# Fitting a minibinder to a Sphingomonas TonB domain protein

Let's begin with the surface our binder covers. The target is a TonB C-terminal domain-containing protein from Sphingomonas, and the site is the exposed edge of a short strand together with the loop that follows it. The strand carries valines and acidic side chains, and the loop presents a tryptophan.

Here is the target: MIALLLAPLAAAGMTAPAPPSTSVGLHQWRQLAGKRLRADKVVEDSRCPMNARCVWAGRTTVKVTLRDGARSRTANVTLGEAIPFAGGRLALVSVSPERMAGAQPRRPAPYRFTFQFRRD

And here is the starting design, a minibinder of 66 residues: RRTRVRVKIRDRDTGELLAAQVMEFEDASRREIRRALRRARRYFRRLRAENPNARLSFSVEVEDDD

The two are predicted to dock like this:
């Protein structure tokens, strides 16, 4: 007598783990995937405010310095895009604060940039 | 050093402000700012071509950080 147990494959809802990410302010260094990253400047921030119409699709572009051991380079990274770096892709995935139409604070919150690294 | 620039598009006939967009820069060079403004003007030229019966104007205003 052969009992064929239909063992349920416990399909644990396997979601892919999130790629490593880090948050960095202007002129700060952070480690990401064993490499070093600095946000150097905001080359452009023309994002649509959350509460108003825009003339064009906005963008945010940040110039970064990337170090991998003794090797160093600069590059522009645009929000929602990625660049090749160190055997993978470096992406700018969020920028804070969000843009709002209307009265601006006298001392706005400092920029913070969230980068994510995805290996090839 | 922060630089903030407001781009405005108006209807010349009515004076109505149709759109505005703020461009912000931190430590950007004059060349980088100029390149971004050229992109904004390119969008305006496209908008004007798509609306040939409208009289649209484009203006740029630097905002102070009082």
């Amino acid at each position: 007598m052969i009992a064929l147990l239909l063992a349920p494959l416990a399909a644990a809802g396997m979601t892919a783990p999130a790629p490593p990410s880090t948050s960095v302010g202007l002129h700060q260094w952070r480690q990401l995937a064993g490499k070093r990253l600095r946000a150097d400047k905001v080359v452009e921030d023309s994002r649509c405010p959350m509460n108003a119409r825009c003339v064009w699709a906005g963008r945010t572009t940040v110039k970064v310095t990337l170090r991998d051991g003794a090797r160093s380079r600069t590059a522009n990274v645009t929000l929602g895009e990625a660049i090749p770096f160190a055997g993978g892709r470096l992406a700018l995935v969020s920028v804070s604060p969000e843009r709002m139409a209307g009265a601006q604070p006298r001392r706005p919150a400092p920029y913070r940039f969230t980068f994510q690294f995805r290996r090839d | 050093r922060r630089t903030r620039v407001r781009v405005k598009i108006r209807d010349r006939d009515t004076g109505e402000l149709l759109a505005a967009q703020v461009m912000e820069f931190e430590d950007a060079s004059r060349r980088e700012i100029r390149r971004a403004l050229r992109r904004a003007r390119r969008y305006f030229r496209r908008l004007r071509a798509e609306n040939p019966n409208a009289r649209l104007s484009f203006s740029v205003e630097v905002e102070d950080d009082d």

The binder lays its second strand along target residues Val42 to Asp45. Binder residues Val7, Gln21, Met23, Ala40 and Tyr43 gather around the target's Trp56.

Every structure and outcome here is a computed prediction, untested by experiment. We compare each variant with the best design so far, the current lead, beginning with the starting sequence.

## 1. A36R

Ala36, on the binder's first helix, rests against target Glu44. Replacing it with arginine is predicted to impair binding.

The arginine forms a salt bridge with Glu44 and touches target Trp56, but it also approaches the target's positive Arg59. The binder shifts, gaining backbone hydrogen bonds while its Val7 loses Trp56 and its Met23 loses Glu44. In this setting, repulsion and lost packing may outweigh the gains, and we keep the starting design.

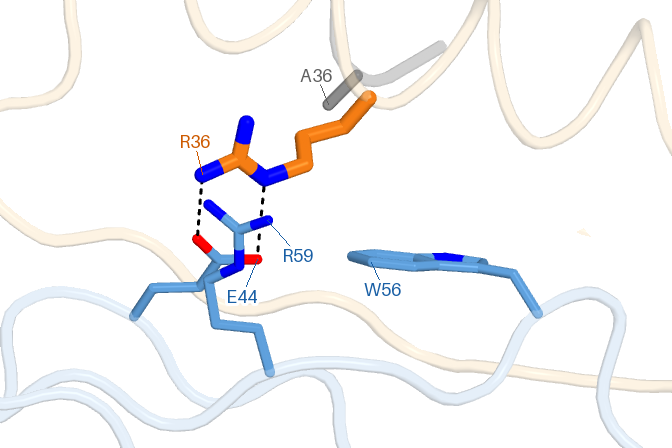
A36R near target Glu44, Trp56 and Arg59 (blue), with the old side chain in gray, the new one in orange and the old binder laid onto the new pose. Dashes in these pictures mark polar contacts in a single prediction; the discussion ignores those that don't recur across predictions.

## 2. F25K

On the binder's second strand, Phe25 lies against target Val43 and Glu44. A lysine here is predicted to improve binding, and this variant becomes the current lead.

Lys25 makes a salt bridge with Glu44, although target Arg59 is nearby. The binder settles differently: its Val7 reaches target Val55, its Ala19 meets target Arg53, and its Leu18 pairs with the backbone of Arg53. Binder Glu24 gives up a hydrogen bond to target Tyr111, but escapes the like charge of target Asp45. A flexible, positive side chain probably suits this acidic edge better than an aromatic ring, and the new seating may contribute too.

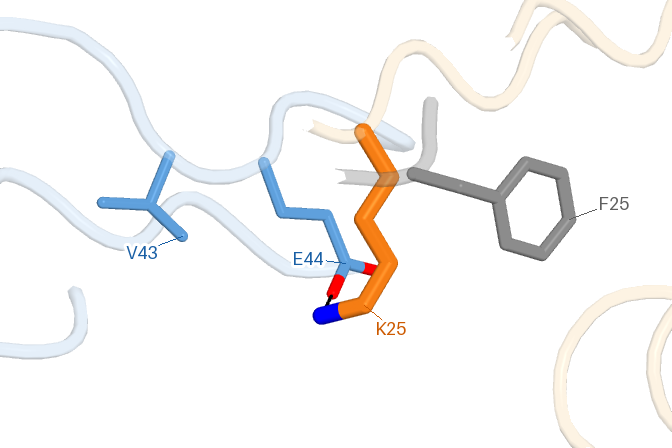
F25K beside target Val43 and Glu44, with the old binder laid onto the new pose.

## 3. M23E

Further back along that strand, binder Met23 nestles against target Ser46 and Trp56. Mutation to glutamate is predicted to impair binding severely.

Glu23 still touches both residues, but brings a negative charge close to target Glu44. Binder Gln21 also loses its packing against target Arg47 and Pro49. The likely problem is a carboxylate placed between an acid and an aromatic ring, where it faces repulsion and may have less access to water.

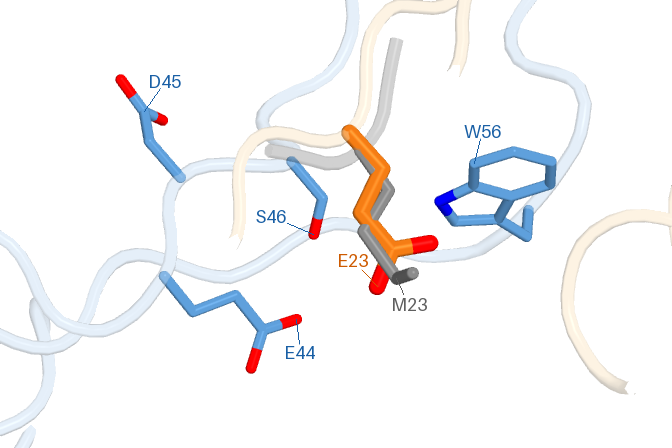
M23E among target Glu44, Asp45, Ser46 and Trp56.

## 4. L18E + A19W

Now consider two mutations at the start of the strand, where binder Leu18 shares a backbone hydrogen bond with target Arg53 and Ala19 sits against the same residue. Together, glutamate and tryptophan are predicted to impair binding greatly.

No reliable arrangement of the complex emerges, so we have no new contacts to read. Tryptophan may be too bulky for the space alanine occupies, or glutamate may unsettle the strand, but we cannot separate their effects.

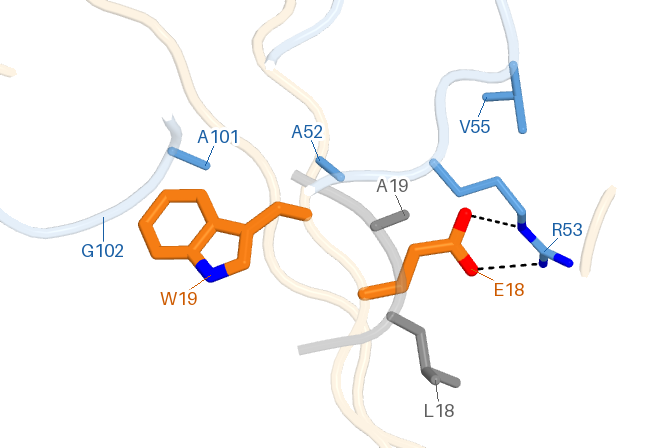
L18E + A19W with target Ala52, Arg53, Val55, Ala101 and Gly102.

## 5. M23I + K25R

In the current lead, Met23 contacts target Ser46 and Trp56, while Lys25 pairs with target Glu44. Changing them to isoleucine and arginine is predicted to impair binding by a wide margin.

Both new side chains keep those partners, salt bridge included. The losses lie elsewhere: binder Val7, Leu18 and Gln21 let go of target Trp56, Arg53 and Arg47, respectively. Binder Glu24 also moves near the negative target Asp45. Perhaps isoleucine's branching or arginine's larger head disturbs the fit, though either mutation or both could be responsible.

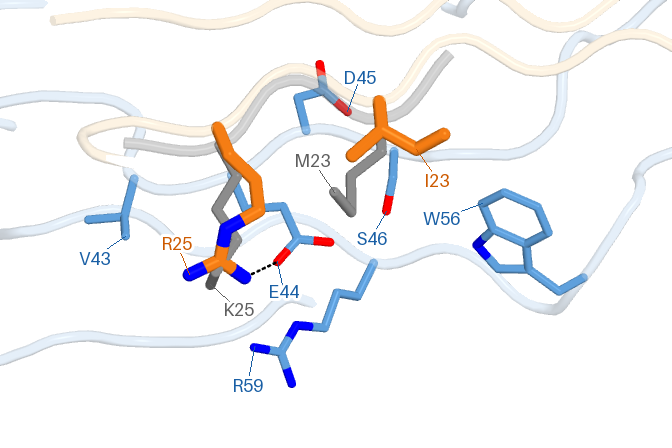
M23I + K25R facing target Val43, Glu44, Asp45, Ser46, Trp56 and Arg59.

## 6. Q21N

Binder Gln21 reaches into the target loop, hydrogen bonding to the backbone of Ser46, Arg47, Val55 and Trp56. Shortening it to asparagine is predicted to leave binding about the same.

Asn21 keeps those hydrogen bonds, while giving up packing against target Arg47 and Pro49. That suggests the amide, which can both donate and accept hydrogen bonds, matters more than the exact length. The current lead retains glutamine.

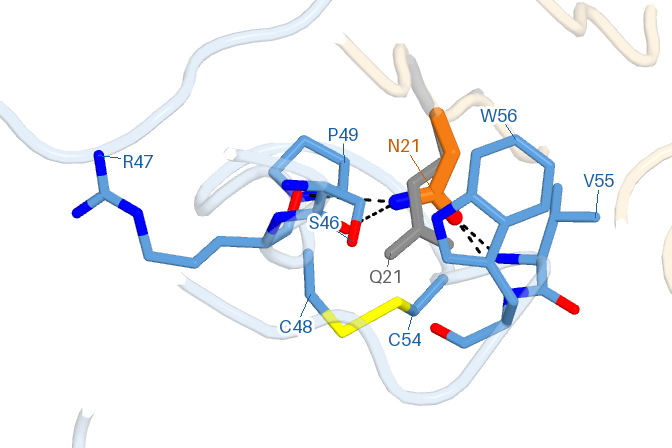
Q21N with target Ser46, Arg47, Pro49, Val55 and Trp56.

## 7. Q21K + V22T

Here lysine replaces the same loop-binding glutamine, and threonine replaces binder Val22, which only grazes target Asp45, Ser46, Trp56 and Arg99. The pair is predicted to impair binding sharply.

The binder's placement is too uncertain to assign contacts. Chemistry casts suspicion on the lysine, whose charged tip can donate hydrogen bonds but cannot accept them as an amide does. With two mutations present, that remains an inference.

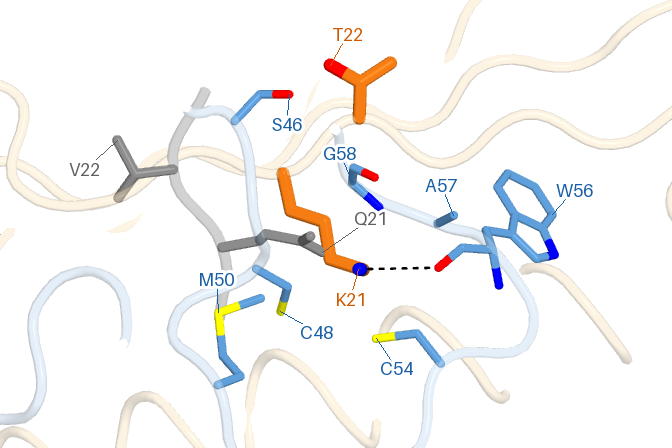
Q21K + V22T near target Ser46, Cys48, Met50, Cys54 and Trp56.

## 8. K25T

We return to binder Lys25 and its salt bridge with target Glu44. Threonine in its place is predicted to impair binding substantially.

Thr25 hydrogen bonds to the backbone of target Val43, but the salt bridge is gone. Binder Val7 also loses target Trp56, and Leu18 loses its backbone bond to target Arg53. A new salt bridge from binder Asp27 to target Lys41 apparently cannot compensate. Lysine's reach and charge probably help seat the whole strand.

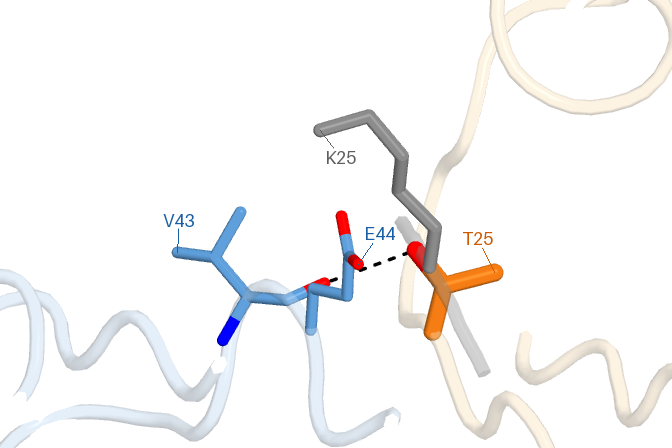
K25T next to target Val43 and Glu44.

## 9. E26D

The neighbouring binder residue, Glu26, leans on target Val43 and pairs with its backbone. With aspartate here, predicted binding hardly changes.

Asp26 preserves both contacts and adds a salt bridge to target Lys41. The backbone pairing is available to either residue, and an extra charge pair may be worth little if water competes for it. We stay with glutamate.

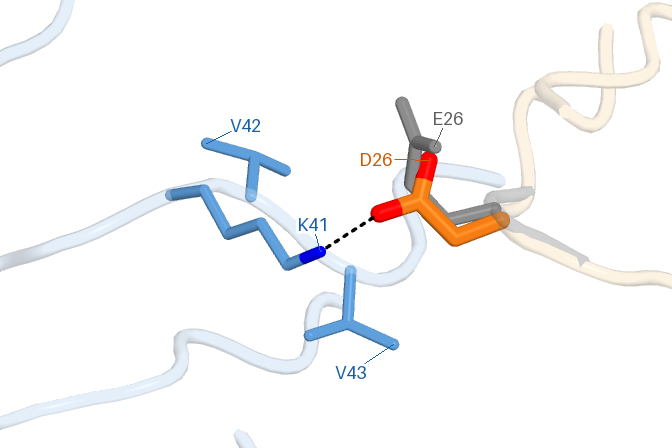
E26D alongside target Lys41, Val42 and Val43.

## 10. A36R + Y43A

On the current lead's helix, Ala36 only brushes target Trp56, and Tyr43 rests on target Val55. Arginine at 36 together with alanine at 43 is predicted to improve binding, so both mutations join F25K in the current lead.

Arg36 bridges to target Glu44 and lies against Trp56, now without the close approach to target Arg59 seen in the first variant. Ala43 still touches Val55. Binder Leu17 gains contact with target Ala101, although binder Arg46 comes near the positive target Arg53.

Why does A36R fare differently this time? The seating that came with Lys25 may accommodate it, or removing the tyrosine may relieve crowding. We cannot credit either mutation alone.

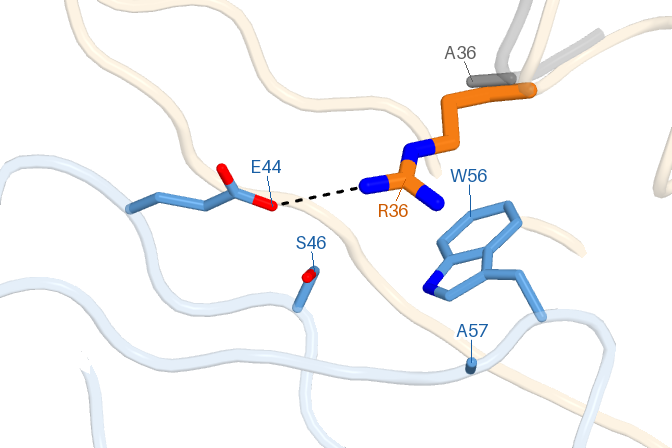
A36R with target Glu44, Ser46, Trp56 and Ala57.

## 11. L17I

Leu17, in a binder loop, touches target Ala101. Swapping it for isoleucine is predicted to make no appreciable difference to binding.

Ile17 makes the same contact, suggesting that this peripheral spot accepts either hydrophobic shape. Leucine stays.

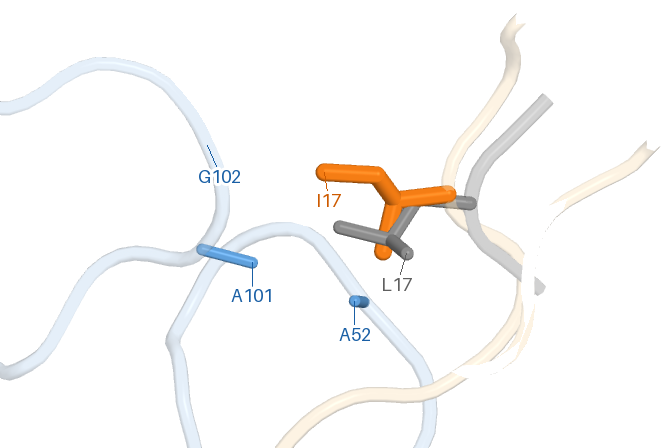
L17I near target Ala52, Ala101 and Gly102.

## 12. A20G + V22T

Binder Ala20 pairs with the backbone of target Arg53, while Val22 skims the target around Trp56 and Arg99. With glycine and threonine in their places, binding is predicted to hold steady.

Gly20 keeps the backbone bond, which needs no side chain, and Thr22 remains at the margin. Binder Leu17 picks up target Ala52 as binder Val7 loses target Val55. These small changes may offset each other, and neither mutation is carried forward.

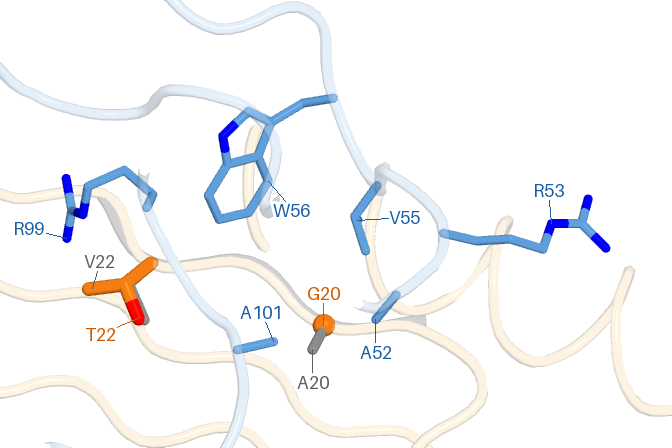
A20G + V22T with target Ala52, Arg53, Val55, Trp56, Arg99 and Ala101.

## 13. R39L

Back on the helix, binder Arg39 lies against target Trp56. Leucine is predicted to bind about as well.

Leu39 makes only glancing contact with target Val55 and Trp56, and binder Glu32 ends up near the like charge of target Glu44. Arginine's packing seems dispensable, perhaps because other binder residues still surround the tryptophan. The current lead is unchanged.

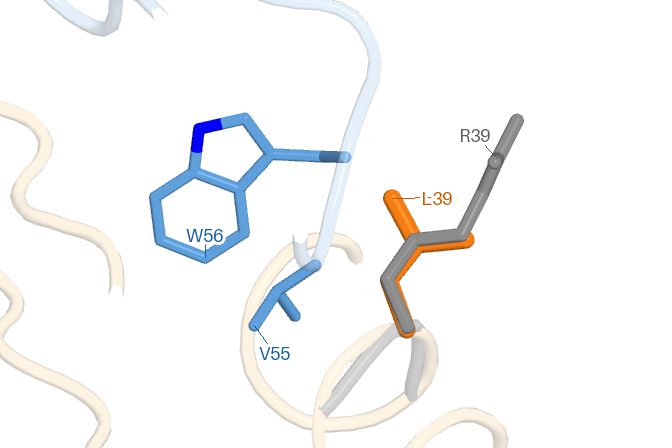
R39L beside target Val55 and Trp56.

## 14. R2M + V22T

Arg2, on the binder's first strand, hydrogen bonds to the backbone of target Val42, and Val22 sits at the fringe of the interface. Methionine and threonine together are predicted neither to improve nor to impair binding noticeably.

Met2 loses the hydrogen bond and scarcely reaches Val42, while binder Glu26 gains a salt bridge with target Lys41. Either the lost bond contributes little or the new pair makes up for it. We keep the current lead.

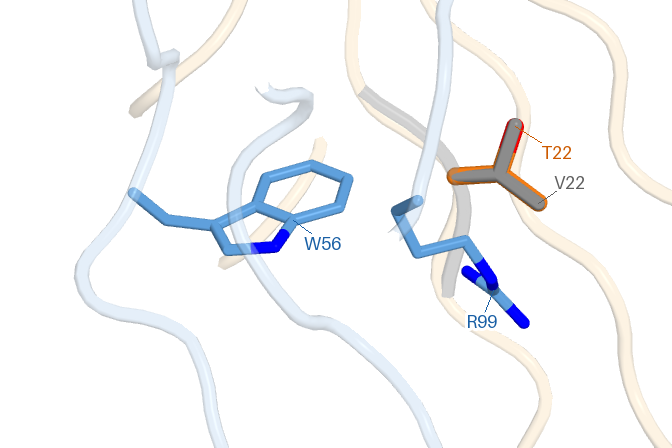
V22T near target Trp56 and Arg99.

## 15. A54T

Ala54 lies in a binder loop and has no lasting contact with the target. Mutating it to threonine leaves predicted binding essentially where it is.

Thr54 finds no steady partner either, which probably explains the result, and alanine remains.

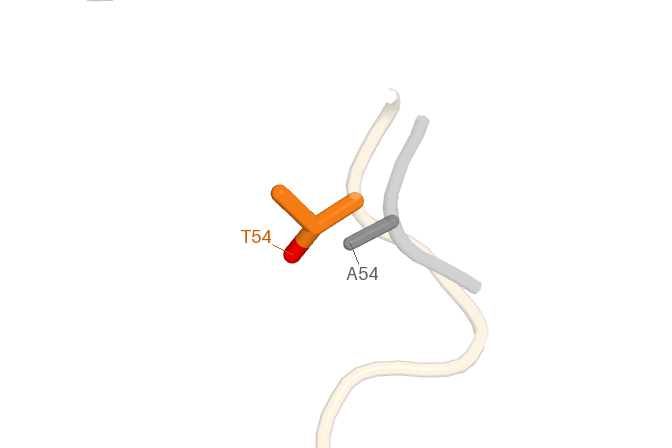
A54T, with no target residue close enough to be drawn.

## 16. V22T + M23F

This variant changes the binder's lightly engaged Val22 along with Met23, which presses against target Ser46 and Trp56. Binding is predicted to be much the same.

The backbone of Thr22 hydrogen bonds to target Arg99. Phe23 keeps methionine's partners and adds target Glu44, but binder Arg36 loses its salt bridge to that residue, and Glu26 loses its packing against target Val43. An uncharged ring seems to fit here, with gains and losses roughly balanced. Neither mutation is adopted.

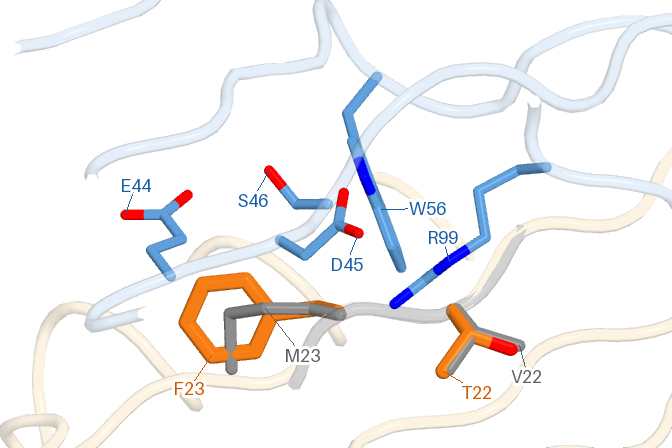
V22T + M23F among target Glu44, Asp45, Ser46, Trp56 and Arg99.

## 17. V22T

Now take binder Val22 alone, with its faint contacts to target Asp45, Ser46, Arg47, Trp56 and Arg99. Threonine is predicted to have no real effect on binding, so valine stays.

The similarly shaped Thr22 touches the same residues just as lightly. This tolerance supports the suspicion that lysine causes the predicted loss in Q21K + V22T, although the current lead has changed since that comparison.

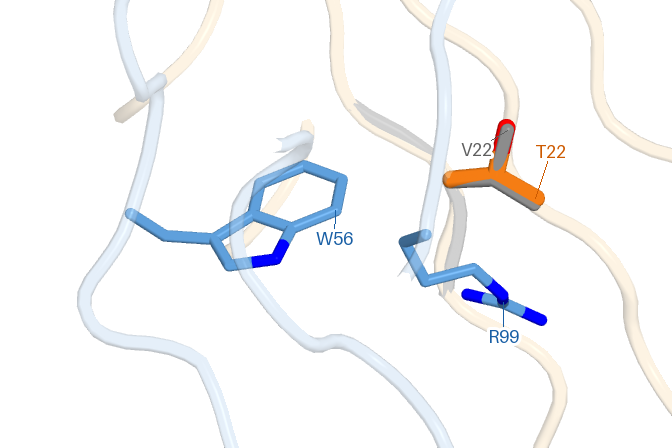
V22T beside target Trp56 and Arg99.

## What this target wants from a binder

The best design overall carries F25K + A36R + Y43A. It is predicted to bind far better than the starting design, and its interface is modelled with confidence.

Here is its sequence: RRTRVRVKIRDRDTGELLAAQVMEKEDASRREIRRRLRRARRAFRRLRAENPNARLSFSVEVEDDD

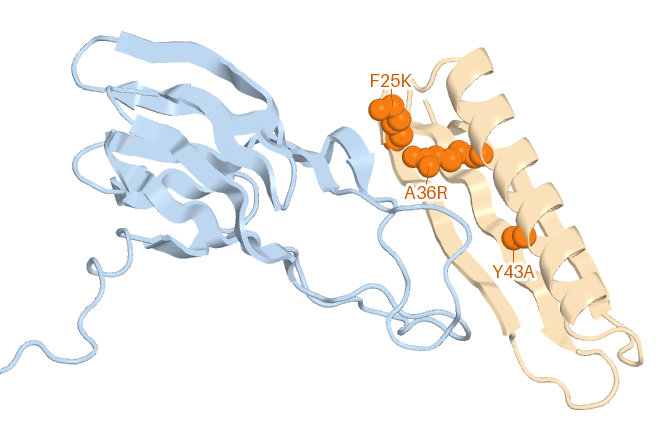
The whole final complex, with the target in pale blue, the binder in pale orange and the side chains that differ from the start as orange spheres.

The predictions favor a binder strand held by backbone hydrogen bonds at both ends. Binder Glu24 and Glu26 pair with target Asp45 and Val43, while binder Leu18 and Ala20 pair with target Arg53.

Along that strand, they favor an amide at position 21, glutamine or asparagine, to meet the backbone of the target loop. Position 23 suits a nonpolar side chain against target Trp56, with methionine retained and phenylalanine tolerated. At position 25, lysine facing target Glu44 gives the only predicted gain traced to a single mutation. With that lysine present, the helix does better with arginine at 36 and alanine at 43, taken as a pair. Binder positions 2, 17, 20, 22, 26, 39 and 54 accept the substitutions tried without clear benefit.

The predictions argue against an acid at 23, threonine at 25 and probably lysine at 21, and against the combinations L18E + A19W and M23I + K25R. As that last pair shows, preserving charge and hydrophobicity is not always enough: the favored side chains also let the rest of the binder stay seated around the target's Glu44, Arg53 and Trp56.